How does an antibody grip a helical surface where prolines and alanines, which offer little to hydrogen-bond with, lie beside charged side chains that need polar partners? That is the problem posed by this site on a bacterial DUF1330 domain-containing protein.

Target sequence: MSAYIIADTHITNPQIYDEYKRQVAPLIAKFGGRFLVRGGHHELLEGSLPVQRLVVIEFPSMQVLKDWYHSPEYAPLLAMRQPAATDHLIAVEGC

Starting antibody Fv: VH: EVKLQESGPGLVAPSQSLSITCTVSGFSDTYSSDNWVRQPPGKGLEWLGMIFESGITFYNSALKSRLSISKDNSKSQVFLKMNSLQTDDTARYYCARMEYDGIVSAFDYWGQGTSVTVSS VL: DIELTQSPASLAVSLGQRATISCRASKSLSFFGITFLFWYQQKPGQPPKLLIYLASKRASGVPDRFWGSGSGTDFTLNIHPVEEEDAATYYCQHNLYTPYTFGAGTKLEIK

Predicted starting complex, target first:
């Protein structure tokens, strides 16, 4: 059962965040993850949903998703991301 | 309270293999990894490797060719196997658990360790 | 591999005095405001016990007389006032990149 990172990202330092994007992509791929949405254009169809940059990443399972998030390889990248953006992240199981 | 207990063979001949079991008891719903750390008599601590909840492993590169870490979730057990033992592998072997609260991880829980002597 | 160099290798301190233990890393352990440095206490015949996480934060149940400081490559553990039960070996440890490594330890004795 696949699992998903869904994130809303408000970039505050574009130079550092660009480097984060470059480094995190191969790590996500190493864990079997793939980007389904990576800052693509979005449109509000109903209600209110104040998001800026949406990211959706599919992983083979919730377990693999958590292994990536807690990996020693991701820890320094997470540290890099924190001053470069304000993020809201959730992990959710698919169907 | 998470508790860890190691069990192993005590004495092993050179060139043989070592197998140590870490039995984990107690409750925690925090994501964790289980780690092996050894301490030769009168010396410091050496991290050997770790296993995540999914079974993904990371090893100390200096020892990687001789190490295997595995687990049996149904028995709450973590296993260390080390091949081609030499006398300088004589040490107390600990299992230690890291719990992850956000980005922070530390060896929060340790077993008492099990002594392994490599001798003819 | 990141090497951690502790000094001194041993020290003897009278009750009530301050003990200061140094740890120097071969590479910065501070990365975008996070410092991946930890201190452990190990008493004879016992496993290590976590004292300080993230260079300066005390673990649960650790008395105020223990405190850590430092960033980058240079770190200290301070114990003041030193009590009899503090006789132990103290290790710094990092987990920024694998392999995770420990310092060689500093043995504290009570005069």
């Amino acid at each position: 059962m696949s699992a998903y990172i869904i994130a809303d990202t408000h970039i505050t330092n574009p130079q550092i965040y660009d480097e984060y994007k470059r480094q995190v992509a191969p790590l996500i791929a190493k864990f079997g993850g793939r980007f389904l949405v990576r800052g693509g254009h979005h449109e509000l169809l109903e209600g209110s949903l104040p998001v800026q940059r949406l990211v959706v990443i599919e992983f083979p399972s919730m377990q693999v998703l958590k292994d990536w998030y807690h990996s020693p390889e991701y820890a320094p990248l997470l540290a890099m991301r924190q001053p470069a953006a304000t993020d809201h992240l959730i992990a959710v199981e698919g169907c | 309270e998470v508790k860890l207990q190691e069990s192993g063979p005590g004495l092993v001949a050179p060139s043989q293999s070592l197998s140590i079991t870490c039995t984990v008891s107690g409750f925690s719903d925090t994501y964790s990894s289980d780690n092996w750390v050894r301490q030769p008599p009168g010396k410091g601590l050496e991290w050997l490797g770790m296993i995540f909840e999914s079974g993904i492993t990371f090893y100390n590169s200096a020892l990687k060719s001789r190490l295997s870490i595995s687990k049996d979730n149904s028995k709450s057990q973590v296993f260390l196997k080390m091949n081609s033992l030499q006398t300088d592998d004589t040490a107390r072997y600990y299992c230690a658990r890291m719990e992850y609260d956000g980005i922070v991880s530390a060896f929060d829980y340790w077993g008492q360790g099990t002594s392994v002597t490599v001798s003819s | 591999d990141i090497e951690l160099t502790q000094s001194p290798a041993s020290l003897a301190v009278s009750l009530g005095q301050r003990a200061t233990i140094s740890c120097r890393a071969s590479k910065s352990l501070s990365f975008f405001g996070i410092t991946f440095l930890f201190w452990y206490q190990q008493k004879p015949g016992q496993p290590p016990k976590l004292l300080i996480y993230l260079a300066s934060k005390r673990a649960s149940g650790v008395p105020d007389r223990f405190w850590g400081s430092g960033s980058g490559t240079d770190f200290t553990l301070n114990i003041h006032p030193v009590e009899e039960e503090d006789a132990a070996t103290y290790y710094c440890q990092h987990n920024l990149y694998t392999p995770y490594t420990f310092g060689a330890g500093t043995k504290l004795e009570i005069k």

All structures and outcomes here are computed predictions, with no experimental measurement behind them. H: and L: mark the antibody's heavy and light chains, numbered sequentially rather than by an antibody scheme, and target residues have no prefix. Each step is compared with the template, the best design so far.

## Step 1: Heavy positions 31 and 52

What happens when H:Tyr31→Arg in CDR-H1 is combined with H:Phe52→Asp in CDR-H2?

The variant ranks far lower, and the starting design remains the template. H:Tyr31 lies against Lys66 and His70 and hydrogen-bonds to Asp67, while H:Phe52 covers Asp67, His70, Ser71 and Pro72. The variant cannot be placed reliably. Losing two rings and bringing a carboxylate near Asp67 may both hurt, but their effects cannot be separated.

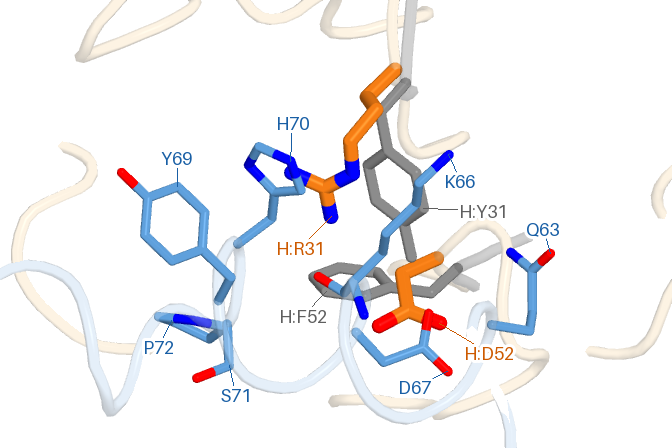
H:Tyr31→Arg and H:Phe52→Asp are laid onto the template's pose near Lys66, Asp67 and His70, with old side chains gray, new ones orange and target residues blue. Here and below, any dashes link polar atoms that lie close in one sampled model; some don't hold up in repeat predictions, and the text doesn't count them.

## Step 2: Light position 96

How does L:Leu96→Gly in CDR-L3 fare?

The predicted effect is strongly negative, so leucine stays. It only grazes Pro72 and Pro76, and the variant's pose is uncertain, so contacts do not explain the drop. Glycine may loosen a loop whose L:Tyr97, L:Thr98 and L:Tyr100 rest on those prolines.

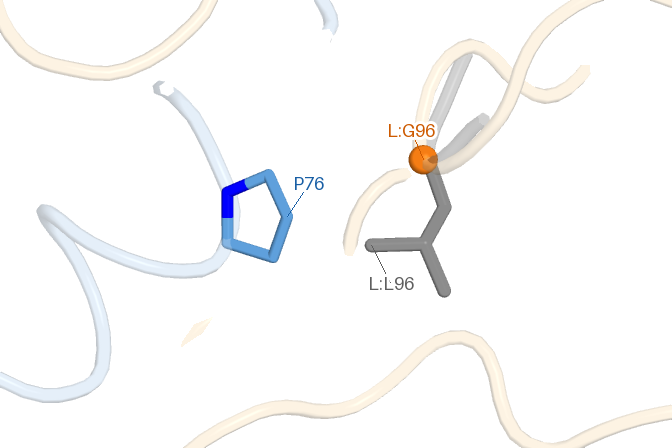
L:Leu96→Gly is shown beside Pro76.

## Step 3: Heavy position 56

Where does H:Ile56→Arg in CDR-H2 rank?

It ranks lower and is set aside. Isoleucine packs against the target's Phe31 and Asp67. Arginine could in principle pair with the aspartate, but no dependable pose emerges to support that. A nonpolar neighbor probably suits the target's Phe31 better.

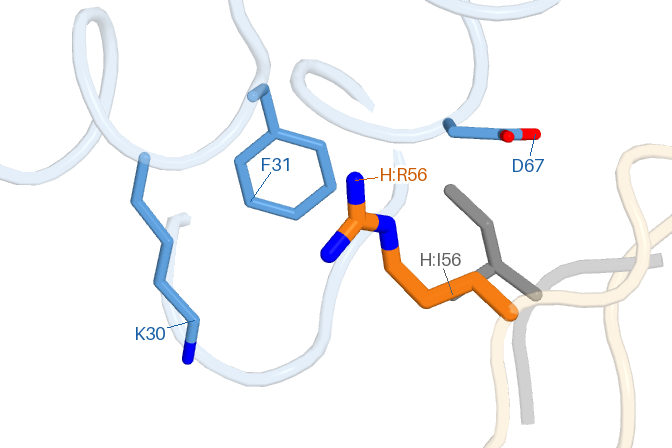
H:Ile56→Arg appears with the target's Lys30, Phe31 and Asp67.

## Step 4: Heavy 52 and light 32

What follows from H:Phe52→Arg together with L:Phe32→Gln in CDR-L1?

The pair ranks far lower, leaving the template unchanged. It removes the ring over Asp67, His70, Ser71 and Pro72, along with another that meets Ile16, Ala79, Met80 and Pro83. Polar replacements plausibly cover these surfaces poorly, although the new contacts are unresolved and neither mutation can be singled out.

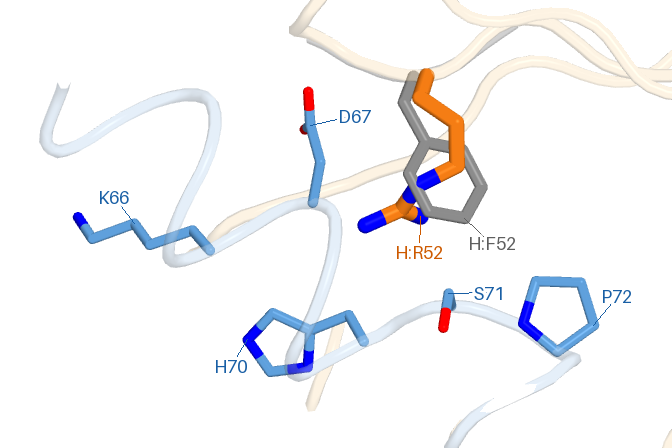
H:Phe52→Arg is overlaid on the template's pose near Asp67, His70 and Pro72.

## Step 5: Heavy position 58

What does adding a hydroxyl through H:Phe58→Tyr in CDR-H2 do?

The predicted effect is positive, and this variant becomes the template. Phenylalanine rests on Pro72. Tyrosine keeps that contact, extends its packing to Glu73 and hydrogen-bonds to it. The likely advantage is that one side chain now serves both a nonpolar ring and the carboxylate next to it.

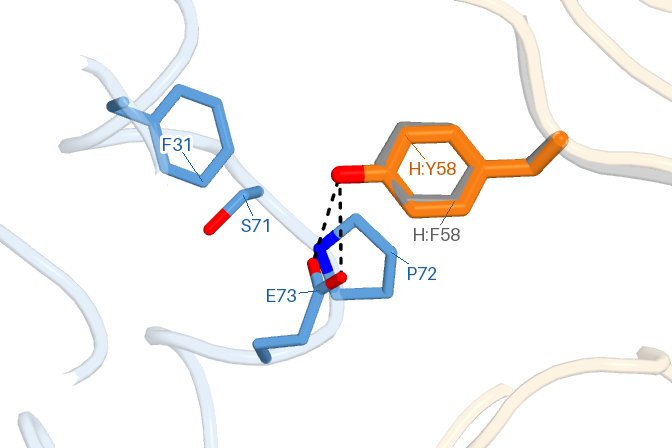
H:Phe58→Tyr is drawn with Pro72 and Glu73.

## Step 6: Heavy position 56

How does the design respond to H:Ile56→Val?

It ranks lower, so isoleucine is retained. In this template isoleucine reaches the target's Phe31, whereas valine, one carbon smaller, loses that contact and merely brushes Asp67. Nonpolar character seems insufficient here without the length to reach the ring.

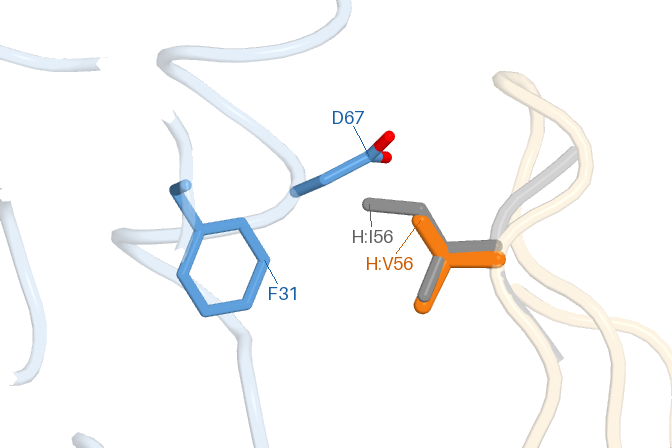
H:Ile56→Val is shown with the target's Phe31 and Asp67.

## Step 7: Heavy positions 58 and 103

What is the effect of H:Tyr58→Phe plus H:Ile103→Pro in CDR-H3?

The predicted effect is strongly negative, and neither is kept. The reversal removes the hydroxyl that bonds to Glu73, and proline replaces a side chain lying against Leu78 and Ala79. No reliable pose results. Step 5 suggests that the hydroxyl accounts for part of the loss. Proline may add to it by constraining the loop, but it is not tested alone.

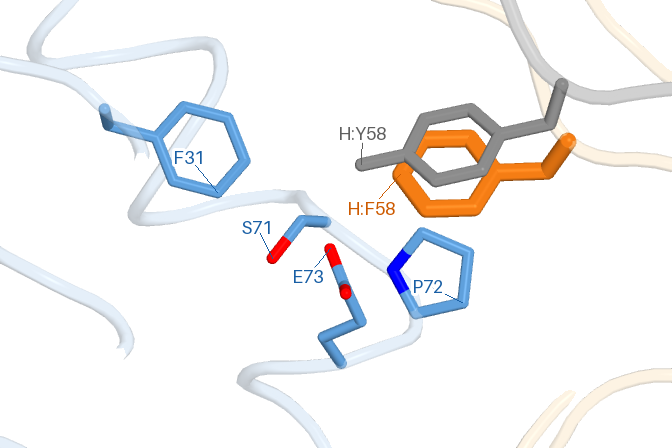
H:Tyr58→Phe appears beside Pro72 and Glu73.

## Step 8: Heavy 54 and light 32

How do H:Ser54→Thr in CDR-H2 and L:Phe32→Met fare together?

They rank far lower, and the template stands. H:Ser54 touches Gln63 and hydrogen-bonds to Asp67 through both backbone and side chain, while L:Phe32 covers Ile16, Ala79, Met80 and Pro83. Threonine's extra methyl could crowd those bonds, or flexible methionine could be a poor substitute for a flat ring. With two mutations and an uncertain pose, the cause stays open.

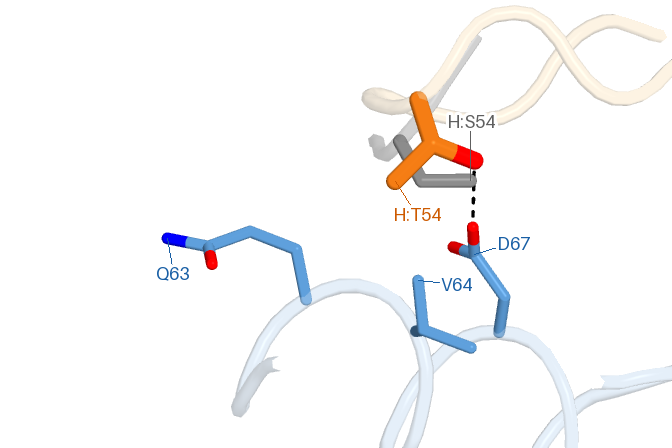
H:Ser54→Thr is drawn among Gln63, Val64 and Asp67.

## Step 9: Light position 32

What comes of L:Phe32→Tyr?

This design ranks higher and takes over as the template. Tyrosine meets the same Ile16, Ala79, Met80 and Pro83, with no new hydrogen bond to the target, so the contacts leave the gain unexplained. Perhaps the ring preserves the packing while its hydroxyl suits an edge exposed to water.

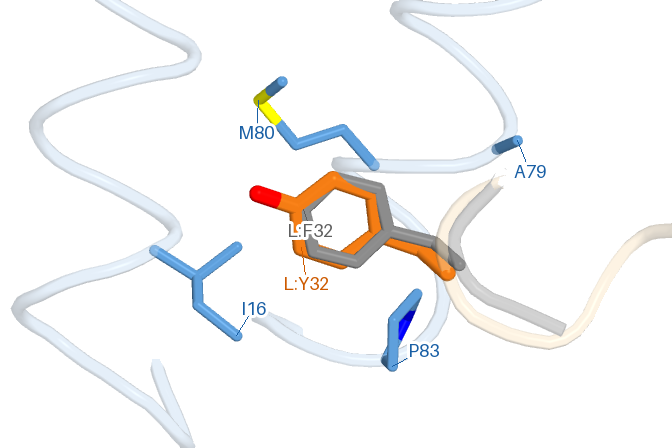
L:Phe32→Tyr is shown with Ile16, Ala79, Met80 and Pro83.

## Step 10: Heavy positions 52 and 56

Where does H:Phe52→Met combined with H:Ile56→Phe land?

The predicted effect is positive, and both mutations join the template. Methionine keeps Asp67 and His70 but gives up Ser71 and Pro72. The new H:Phe56 contacts the target's Phe31 and Asp67, as isoleucine does just before the change, and nearby H:Glu53 gains a hydrogen bond to Gln63. A flexible side chain at one position may make room for a ring at the other, letting the loop settle differently. The credit belongs to the pair.

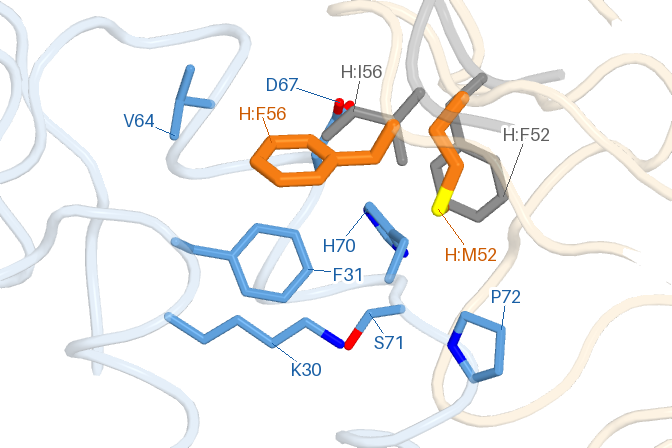
H:Phe52→Met and H:Ile56→Phe appear with the target's Phe31, Asp67, His70 and Pro72.

## Step 11: Heavy position 52

What does introducing a charge with H:Met52→Lys do?

The variant ranks lower, so methionine stays. Lysine still lies against Asp67 but trades packing on His70 for a hydrogen bond to its backbone. H:Phe56 gains contact with Val64 and L:Leu96 with Pro76, while the bond from H:Glu53 to Gln63 disappears. That loss and the cost of partly burying a charge may outweigh the additions.

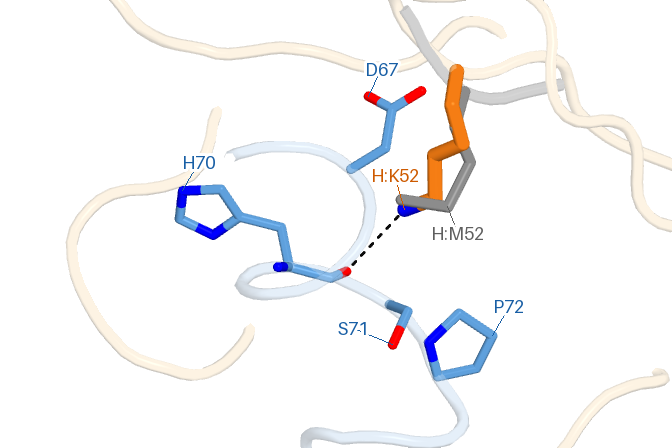
H:Met52→Lys is drawn near Asp67 and His70.

## Step 12: Heavy position 100

How does H:Tyr100→His in CDR-H3 compare?

It ranks about the same and is not adopted. Both rings lean on His70, and histidine adds a hydrogen bond to that residue's backbone. Such a bond replaces bonds to water, which may be why it brings no clear predicted benefit.

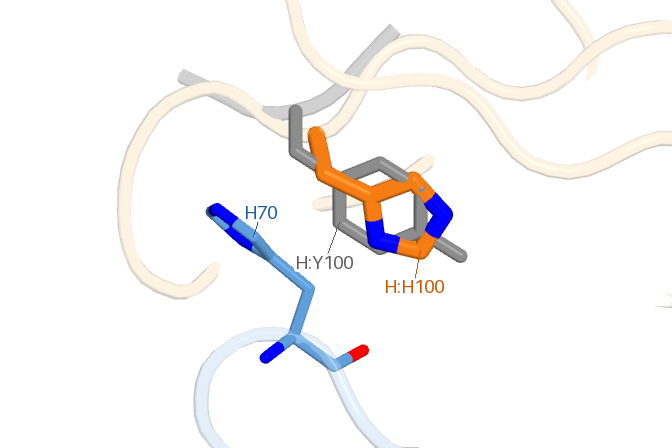
H:Tyr100→His is shown beside His70.

## Step 13: Heavy position 58

What happens with H:Tyr58→Asn?

The predicted effect is strongly negative, and tyrosine is kept. Packing on Pro72 and Glu73 dwindles to a faint touch, and the hydrogen bond to Glu73 is gone. Asparagine can donate hydrogen bonds, but it apparently lacks the reach and broad face that the ring supplies.

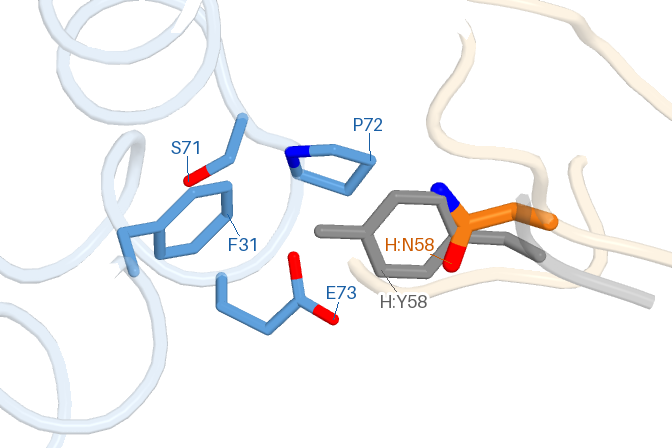
H:Tyr58→Asn appears with Pro72 and Glu73.

## Step 14: Heavy position 29

Where does H:Asp29→Pro in CDR-H1 rank?

It is roughly level with the template, which stays as it is. Neither residue makes lasting contact with the target, which probably explains the tolerance. H:Glu53 loses its bond to Gln63 here too, suggesting that this bond alone does not decide steps 10 and 11.

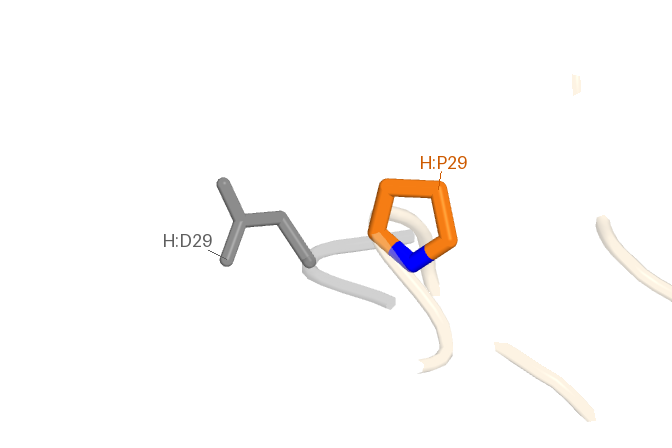
H:Asp29→Pro is shown with no target residue near enough to draw.

## Step 15: Light position 34

What is the result of L:Ile34→Val in CDR-L1?

The predicted effect is about neutral, and isoleucine remains. Both side chains rest on Ala79. Unlike the same mutation in step 6, this one preserves the contact, so the extra carbon appears dispensable.

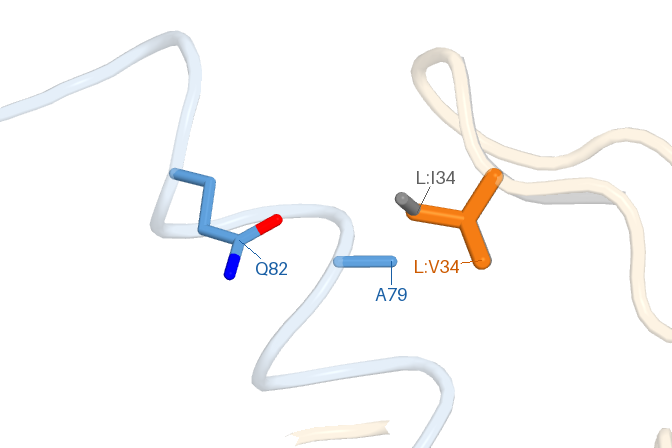
L:Ile34→Val is drawn with Ala79 and Gln82.

## Step 16: Heavy positions 100 and 103

How does H:Tyr100→His fare alongside H:Ile103→Val?

The ranking is essentially unchanged, and neither is carried forward. Histidine again packs against His70 and bonds to its backbone, while valine retains Leu78 and Ala79. H:Met52 picks up Pro72 and L:Leu96 picks up Pro76, but H:Ser54 loses Val64. With the main contacts intact, these small shifts seem to matter little.

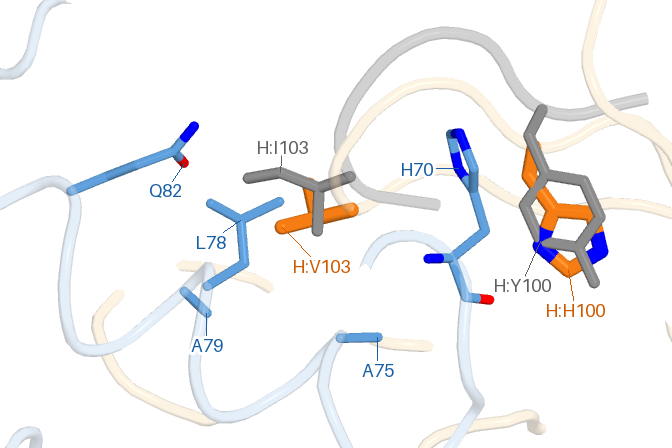
H:Tyr100→His and H:Ile103→Val appear with His70, Leu78 and Ala79.

## The resulting design

The best design is the template from step 10, which ranks far higher than the start and has a confidently predicted interface. It carries H:Phe52→Met, H:Ile56→Phe, H:Phe58→Tyr and L:Phe32→Tyr.

Final sequence: VH: EVKLQESGPGLVAPSQSLSITCTVSGFSDTYSSDNWVRQPPGKGLEWLGMIMESGFTYYNSALKSRLSISKDNSKSQVFLKMNSLQTDDTARYYCARMEYDGIVSAFDYWGQGTSVTVSS VL: DIELTQSPASLAVSLGQRATISCRASKSLSFYGITFLFWYQQKPGQPPKLLIYLASKRASGVPDRFWGSGSGTDFTLNIHPVEEEDAATYYCQHNLYTPYTFGAGTKLEIK

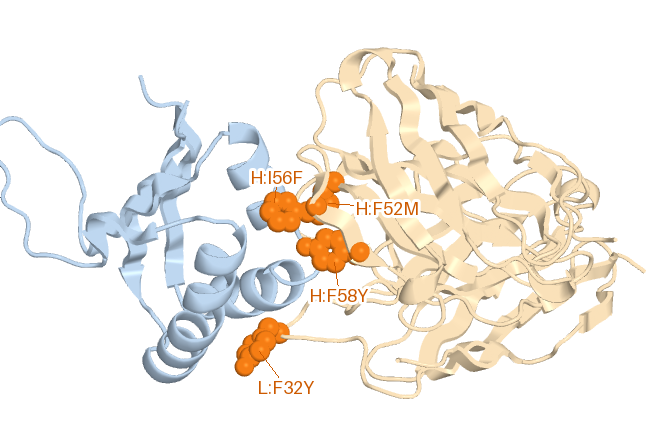
The whole final complex shows the target in pale blue and the antibody in pale orange, with side chains that differ from the start as orange spheres.

## What this target wants

The predictions favor nonpolar packing with hydrogen bonds to the target's acidic residues. Tyrosine at heavy position 58 supplies both, covering Pro72 and bonding to Glu73. Tyrosine is also preferred at light position 32, over Ile16, Ala79, Met80 and Pro83. In CDR-H2, the favored arrangement is an uncharged, hydrophobic residue at 52 and one large enough at 56 to reach the target's Phe31, with methionine and phenylalanine the best pair tried.

Around these, the modelled interface keeps H:Tyr31 and H:Ser54 bonded to Asp67, a ring at heavy 100 against His70, and branched nonpolar residues at heavy 103 and light 34 against Ala79.

The predictions disfavor charges at heavy 52 and 56, shorter side chains at heavy 56 and 58, and glycine at light 96. Arginine at heavy 31, threonine at heavy 54, proline at heavy 103 and nonaromatic residues at light 32 are suspect, though each is seen only in a pair. An added hydrogen bond is most promising when the existing packing survives, and even then it does not guarantee a higher rank.